Q: The target is an N-acetylmuramidase from Brachyspira, possibly just one domain of it, and the binder is a 71-residue minibinder.

Target sequence: MADFNRAYYLLEKWEGGYANIKEDAGGETYKGITRKNYPNMSFWKKIDRLKKENVDAAYINRILSNNLSIEIEIKDFYKKNYWDKVEGDNIQNQAFAENLFLLAVNAGIKRAVKVAQTSCGFFGKDIDGKIGPKTKMMFEKAGENEVKLFNEIEINFYKSLAEKKPSNKIFLKGWLKRANAV

Starting binder: MTPEERDRLRREGLEAIQRARDAGDPAGMVRAFKEALEKAPEPEIRELFEGFTDAQILRYVRRVLEYVESR

Co-folded model of the target and the binder:
């Protein structure tokens, strides 16, 4: 069965720290979690207090990254909101589960499930982005052939995403590096 | 196009791929898939295969046949 800790370690290496870019639709962000979407994370209060001290983002990042309870909170967030939603614990192949989890974080669960379904040979209407009984069974037994197809489809998906939204082009190299690393 | 017409076109595409496989014609399998993809109205699905080589298409359609025939 796939191990969330390994998948989370991969995500942690690729996610950035604290950022508050006014031109970014996501706004204030820490470890890939936007304040707009998740205002109740405990670290926002700590960020607010640190911001009153007129400190820079690098200092905020250092303080937050040394806080074990915040690290646990973020890890639990990704498990609950992404890994468990794609039923990662039930998948036998670690690389398949990691690909599915990481793509779900980057592109949303529905799109990630569609890519995973395609890699398993789903066709037409069966590529629906929903984890029904058939999808669950195929994901659970996915192997090396499905991982290879997933990687091939995922690369094309990242390229397409960058073309449709030009602001994403600056992230394309990182996305492709992550897809090839799995 | 109605959902029923879309389903029929997809079934016809799958059958063409199966006929090419049964004839031992890998190039025909790729052609049948490309024709089926052109008839599909869903840009999101078409985008998944954009830029695929014939070898990648063949690998996918073989996986599709395994999936369909495992039912």
């Amino acid at each position: 069965m796939a191990d969330f800790n390994r998948a989370y370690y991969l995500l942690e290496k690729w996610e950035g720290g604290y950022a508050n870019i006014k031109e970014d639709a996501g706004g204030e962000t820490y470890k890939g979690i936007t304040r707009k979407n998740y205002p109740n994370m405990s670290f926002w209060k700590k960020i607010d207090r640190l911001k009153k001290e007129n400190v820079d983002a690098a200092y905020i990042n250092r303080i937050l990254s040394n806080n074990l309870s915040i690290e646990i909170e973020i890890k639990d967030f990704y498990k609950k909101n992404y890994w468990d939603k794609v039923e990662g614990d039930n998948i036998q192949n670690q690389a398949f589960a990691e690909n599915l989890f990481l793509l779900a974080v980057n592109a949303g669960i529905k799109r990630a499930v569609k890519v995973a379904q395609t890699s398993c040979g789903f066709f037409g209407k069966d590529i629906d982005g929903k984890i029904g009984p058939k999808t669950k069974m195929m994901f659970e037994k996915a192997g090396e052939n499905e991982v290879k197809l997933f990687n091939e489809i995922e690369i094309n998906f990242y390229k397409s995403l960058a073309e449709k939204k030009p602001s994403n082009k600056i992230f394309l190299k990182g996305w492709l590096k992550r897809a090839n690393a799995v | 196009m109605t959902p029923e017409e879309r389903d029929r076109l997809r079934r016809e595409g799958l059958e063409a791929i199966q006929r090419a496989r049964d004839a031992g014609d890998p190039a025909g399998m790729v052609r049948a898939f490309k024709e089926a993809l052109e008839k599909a109205p869903e840009p999101e699905i078409r985008e998944l295969f954009e830029g695929f080589t014939d070898a990648q298409i063949l690998r996918y359609v073989r996986r599709v046949l395994e999936y369909v025939e495992s039912r």

Where do they meet?

A: At a target loop running from G121 to I127 and the helices beside it, which carry T118, L149, E152, I153 and N156. Residues numbered above 100 are always the target's, and the others named here are the binder's. Every structure, gain, loss and tie is a computational estimate, not a measurement.

Q: The first round combines R10→G, Q56→A and Y67→H. R10 rests on the target's G124 and Q56 on E152, while Y67 lies against G121, F122 and K134 and hydrogen-bonds to D126. Is binding enhanced?

A: No, it is predicted to be essentially unaltered, so the start remains the incumbent, the design to beat. G10 and A56 hardly reach the target, and the binder's D7 loses its salt bridge to K125. H67 keeps G121 and F122 and adds M138. The old side chains may contribute little, though opposing effects could cancel.

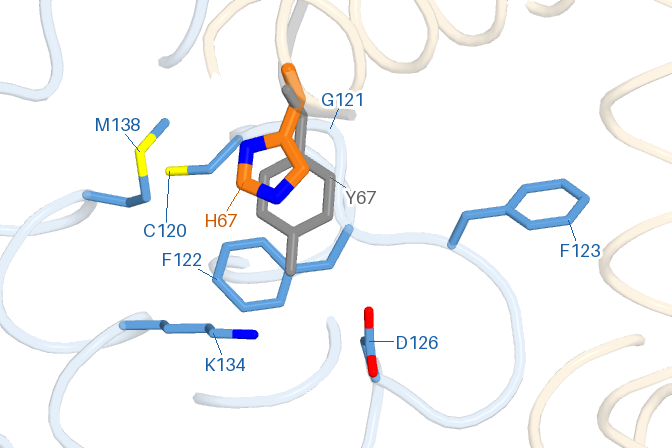
Y67→H, with the old side chain gray, the new one orange, and target residues including G121, F122 and M138 blue. Throughout, dashed lines are the polar contacts of just the one model drawn; a bond that most other predictions lack is treated as absent in the text.

Q: The binder's Y60 sits against the target's T118 and hydrogen-bonds to the backbone of F122. Does Y60→L improve, impair or maintain binding?

A: It likely impairs it severely. No reliable bound arrangement emerges, so there are no new contacts to describe. Leucine is hydrophobic but lacks the ring and hydroxyl, which probably supply both fit and a bond to the loop.

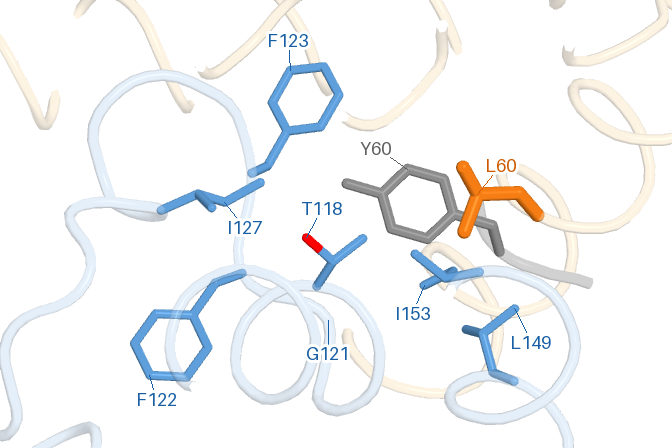
Y60→L among the target's T118, F122, F123 and L149.

Q: What verdict would you give Y60→N, which replaces that same partner of T118 and F122 with a polar amide?

A: Unfavourable; predicted binding falls sharply, and Y60 stays. Again the binder cannot be placed with any certainty. Asparagine can form hydrogen bonds, but presumably it is too short to reach where tyrosine does.

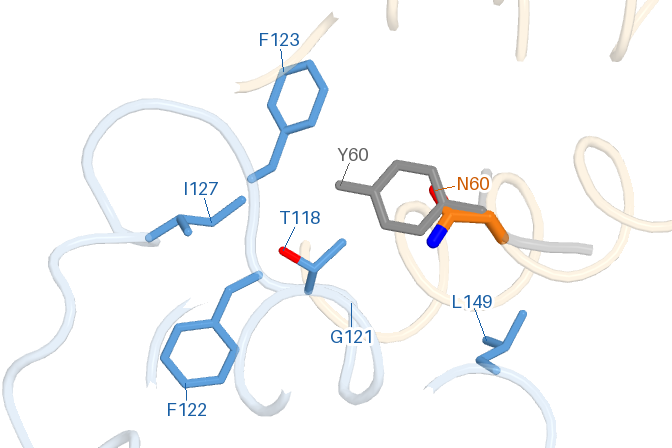
Y60→N with the target's T118, F122 and I127.

Q: Now R10→Q alone, where arginine leans on the target's G124. Can you summarise the consequence?

A: Greatly enhanced binding is predicted, and this becomes the incumbent. Q10 nestles against F123 and K125 and hydrogen-bonds to the backbone of both. The binder's R6, I17 and L48 also gain loop contacts, although some packing against the target's helices goes. Glutamine's amide can both donate and accept hydrogen bonds, which probably suits an exposed stretch of backbone.

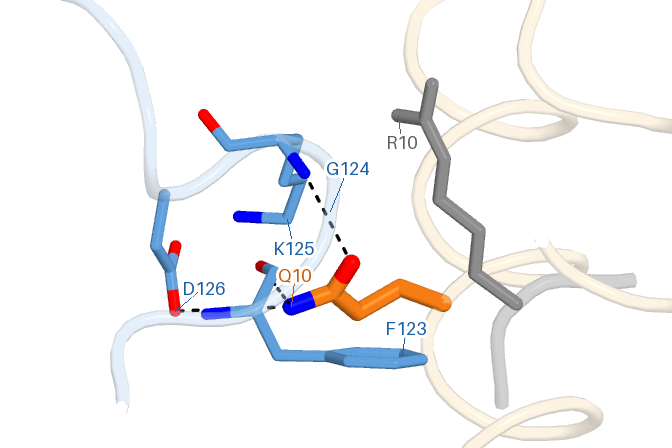
R10→Q beside the target's F123, G124, K125 and D126.

Q: Would Q10→Y, replacing the amide bonded to F123 and K125 with an aromatic ring, help or hurt?

A: It is expected to hurt. Y10 lies against G124 without those backbone bonds, and the binder's R6 and I17 lose their loop contacts. New hydrogen bonds from R63 and Y67 apparently do not make up the difference.

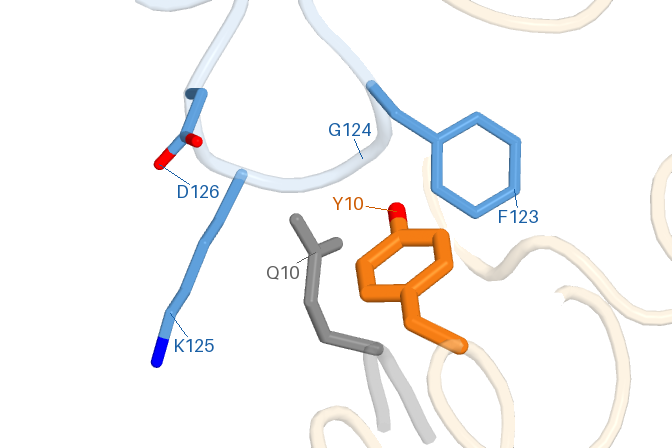
Q10→Y along the target loop from F123 to D126.

Q: Next come Q10→M, L14→K and Y67→R together. Q10 has its backbone bonds, L14 touches the target's F123, and Y67 now covers G121, F122, K134 and M138. Which direction does binding move?

A: Downward, in the prediction, so the incumbent stands. M10 and K14 still touch F123, but methionine cannot make the amide's bonds, and R67 brings a positive charge near the target's K134. Either could cost something, as could the charge at position 14, but the swaps cannot be judged separately.

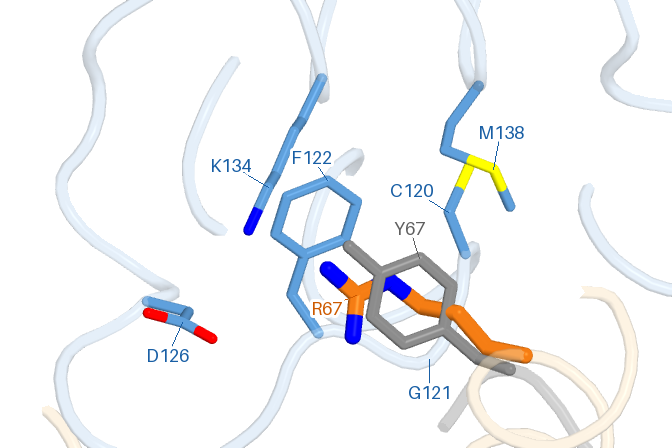
Y67→R near the target's G121, F122, K134 and M138.

Q: The binder's I45 meets the target's I127, G51 grazes N156, and Q56 rests on E152. Is binding enhanced by I45→V, G51→Q and Q56→R?

A: No, computed binding is much diminished. All three new side chains make only glancing contact, while the binder's L48 loses I127 and Y60 loses L149. Looser hydrophobic packing may be responsible, though no single swap can be blamed.

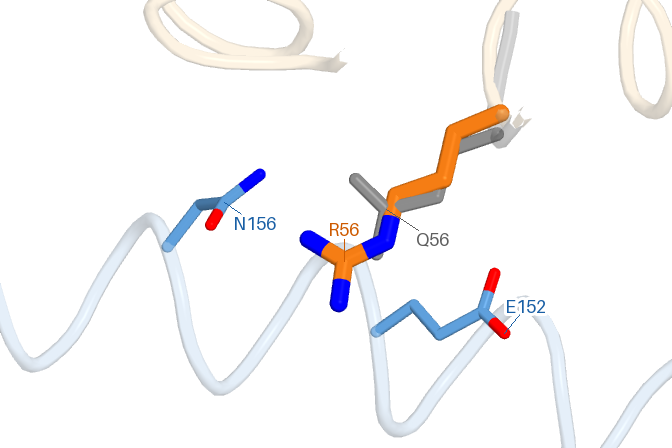
Q56→R with the target's E152 and N156.

Q: L14 lies against the target's F123. Estimate whether L14→Y improves, impairs or maintains binding.

A: It likely impairs it. Y14 still meets F123, and the binder's Q10 even adds a contact with G124, so the contacts do not explain the drop. The space may simply suit leucine better than a rigid ring.

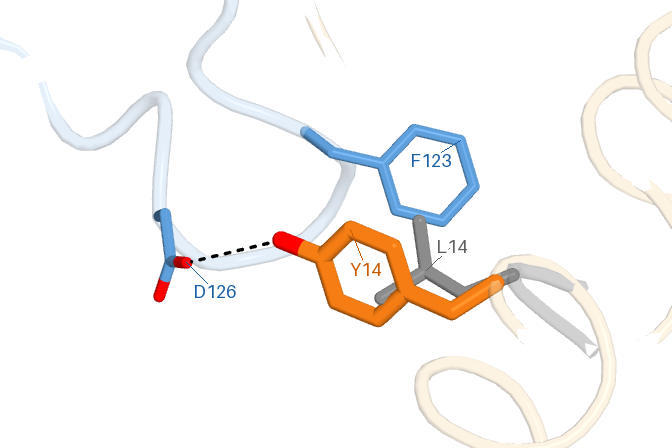
L14→Y beside the target's F123 and D126.

Q: And your verdict on L14→W, which puts a larger ring in place of that leucine against F123?

A: Unfavourable; modelled binding goes far down, and L14 is kept. W14 touches F123, but Q10 loses its bond to that residue's backbone, and both Q10 and R6 stop packing against K125. Despite some gains elsewhere, this much bulk seems to disturb how the first helix sits on the loop.

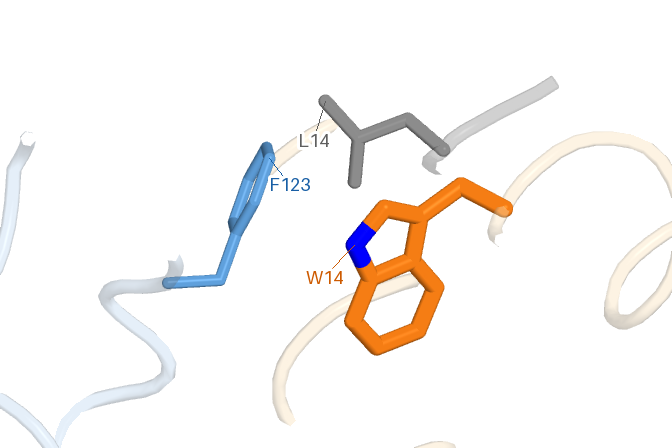
L14→W next to the target's F123.

Q: Q56, on the binder's fourth helix, touches the target's E152. How would you summarise Q56→K?

A: Strongly reduced binding is predicted. K56 still touches E152, and opposite charges ought to attract, so the local contact does not explain it. Across the interface, R6 and Q10 lose packing with K125, and I17 with F123. Perhaps another positive charge beside the binder's R59, an existing partner of E152, shifts the whole fit.

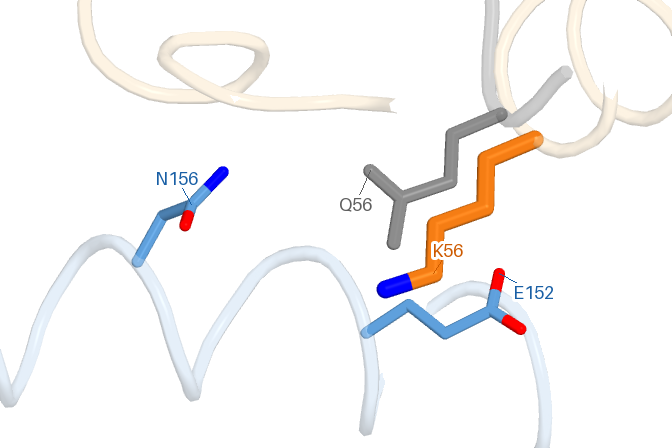
Q56→K near the target's E152 and N156.

Q: The binder's G13 only brushes the target's F123. Would G13→K help or hurt?

A: Neither, really, according to the prediction, so glycine stays. K13 does settle against F123, but an added contact need not bring a gain. Holding a flexible lysine still may cost as much as its packing returns.

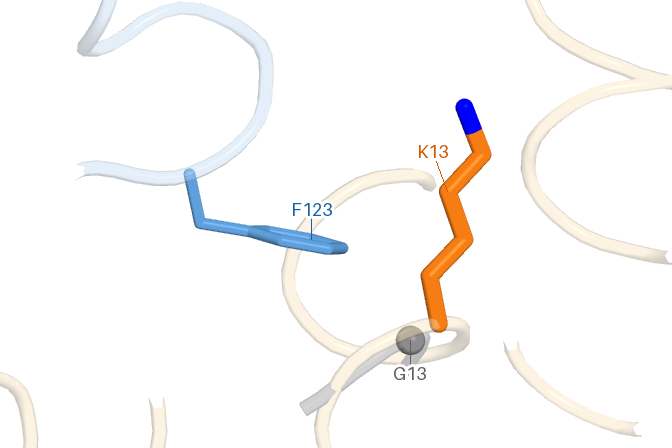
G13→K beside the target's F123.

Q: F52, in a binder loop, now rests on the target's L149 and I153. Which way does binding move with F52→L?

A: Upward, as computed, and this is the new incumbent, carrying Q10 and L52. The leucine only skims E152, I153 and N156, and the binder's L48 loses I127, so the contacts offer no clear reason. A smaller side chain might let the neighbouring surfaces settle more comfortably.

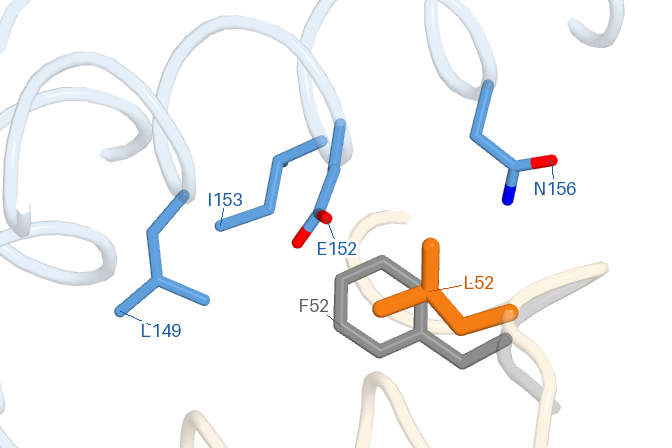
F52→L with the target's L149, E152, I153 and N156.

Q: Consider R6→K, A36→Y and R71→Q. R6 leans on the target's K125, while A36 scarcely reaches F123 and R71 scarcely reaches K134. Is binding enhanced?

A: Yes, it is predicted to be enhanced, and all three swaps join the incumbent. Y36 lies against F123 and G124, K6 has no lasting contact, and Q71 stays at the fringe. The binder also gains hydrogen bonds from Q10 to D126, L48 to N156 and R63 to C120. Fuller coverage of the loop may help, as may removing a positive charge near K134, but this round cannot apportion the credit.

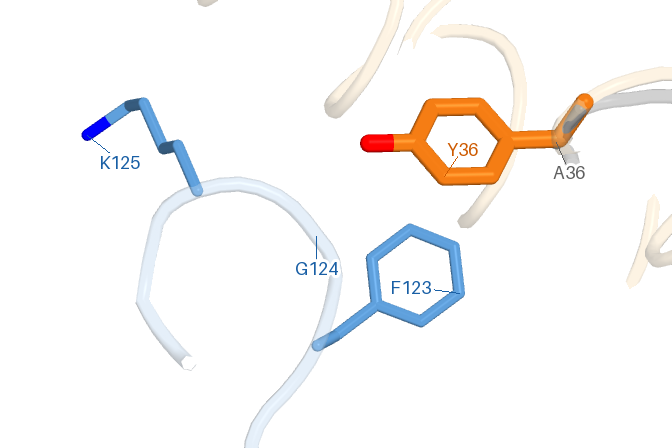
A36→Y beside the target's F123, G124 and K125.

Q: With Y36 spanning F123 and G124, does Y36→M improve, impair or maintain binding?

A: It likely impairs it, so tyrosine stays. M36 keeps F123 but not G124, and Q10 loses both of its bonds to the loop backbone. This single swap suggests that the tyrosine matters, perhaps by steadying the loop where Q10 can reach it.

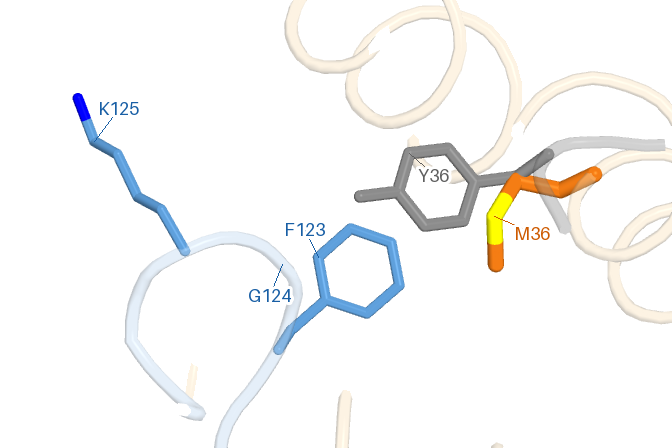
Y36→M with the target's F123, G124 and K125.

Q: The binder's V64 touches the target's G121 and F123. What verdict would you give V64→L?

A: Neutral; predicted binding is flat, and the incumbent keeps valine. L64 retains F123 while the binder's Y60 picks up G121. Q10 loses its bonds to F123 and D126 but gains contact with G124, and L48 meets I153. The gains and losses plausibly balance.

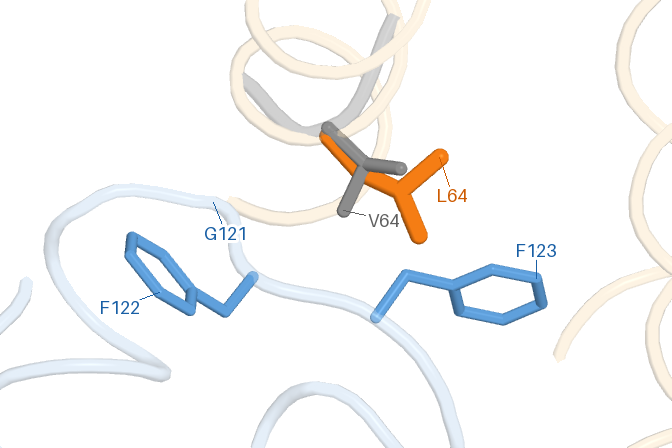
V64→L near the target's G121, F122 and F123.

Q: F33 rests on the target's F123, E50 grazes N156, and Y67 covers G121, F122 and M138. Would F33→H, E50→K and Y67→F together help or hurt?

A: Neither is expected, and the incumbent is unchanged. H33 largely lets go of F123, the backbone of K50 hydrogen-bonds to N156, and F67 keeps the tyrosine's partners and adds K134. The hydroxyl at position 67 looks dispensable, though the other swaps could mask its loss.

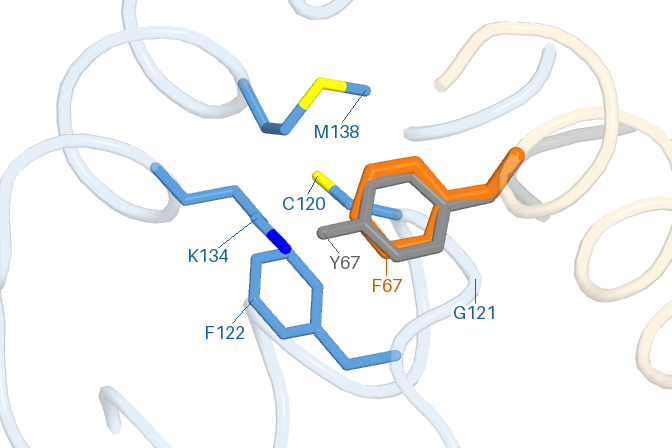
Y67→F among the target's G121, F122, K134 and M138.

Q: Which design ranks best overall?

A: The one carrying R6→K, R10→Q, A36→Y, F52→L and R71→Q. It is predicted to bind far better than the start, and its interface is modelled with confidence.

Its sequence is: MTPEEKDRLQREGLEAIQRARDAGDPAGMVRAFKEYLEKAPEPEIRELFEGLTDAQILRYVRRVLEYVESQ

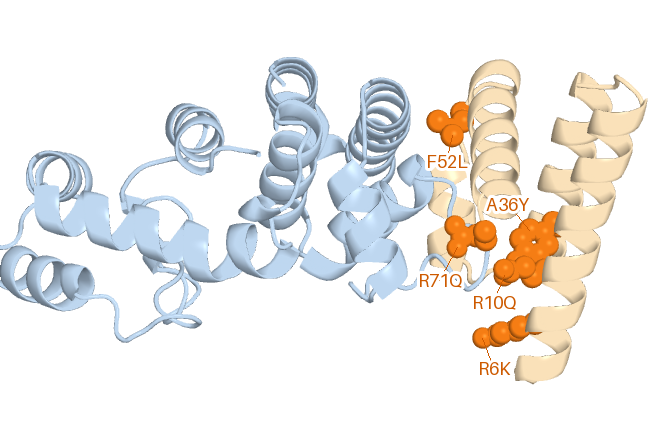
The whole final complex, with the target pale blue, the binder pale orange, and side chains that differ from the start shown as orange spheres.

Q: What does this target want from a binder?

A: The predictions favour side chains that hydrogen-bond to the backbone of its loop: tyrosine at binder position 60 for F122, and glutamine at 10 for F123 and K125. They also favour a hydrophobic surround for the target's F123, formed by L14, I17, F33, Y36 and V64. Size has to suit each spot, with tyrosine preferred to methionine at 36, but leucine preferred to the rings tried at 14 and, by the target helix, at 52.

Around that core, the modelled salt bridges join the binder's D7 to K125, E44 to R111 and K114, E47 to K164, R59 to E152 and R63 to E146, though no swap tests them directly. Positions 13 and 64 tolerate the swaps tried, and 67 appears to accept other rings. The predictions argue against shortening Y60, giving up the amide at 10, putting an aromatic side chain at 14, or placing a positive charge at 56, however inviting the target's E152 looks.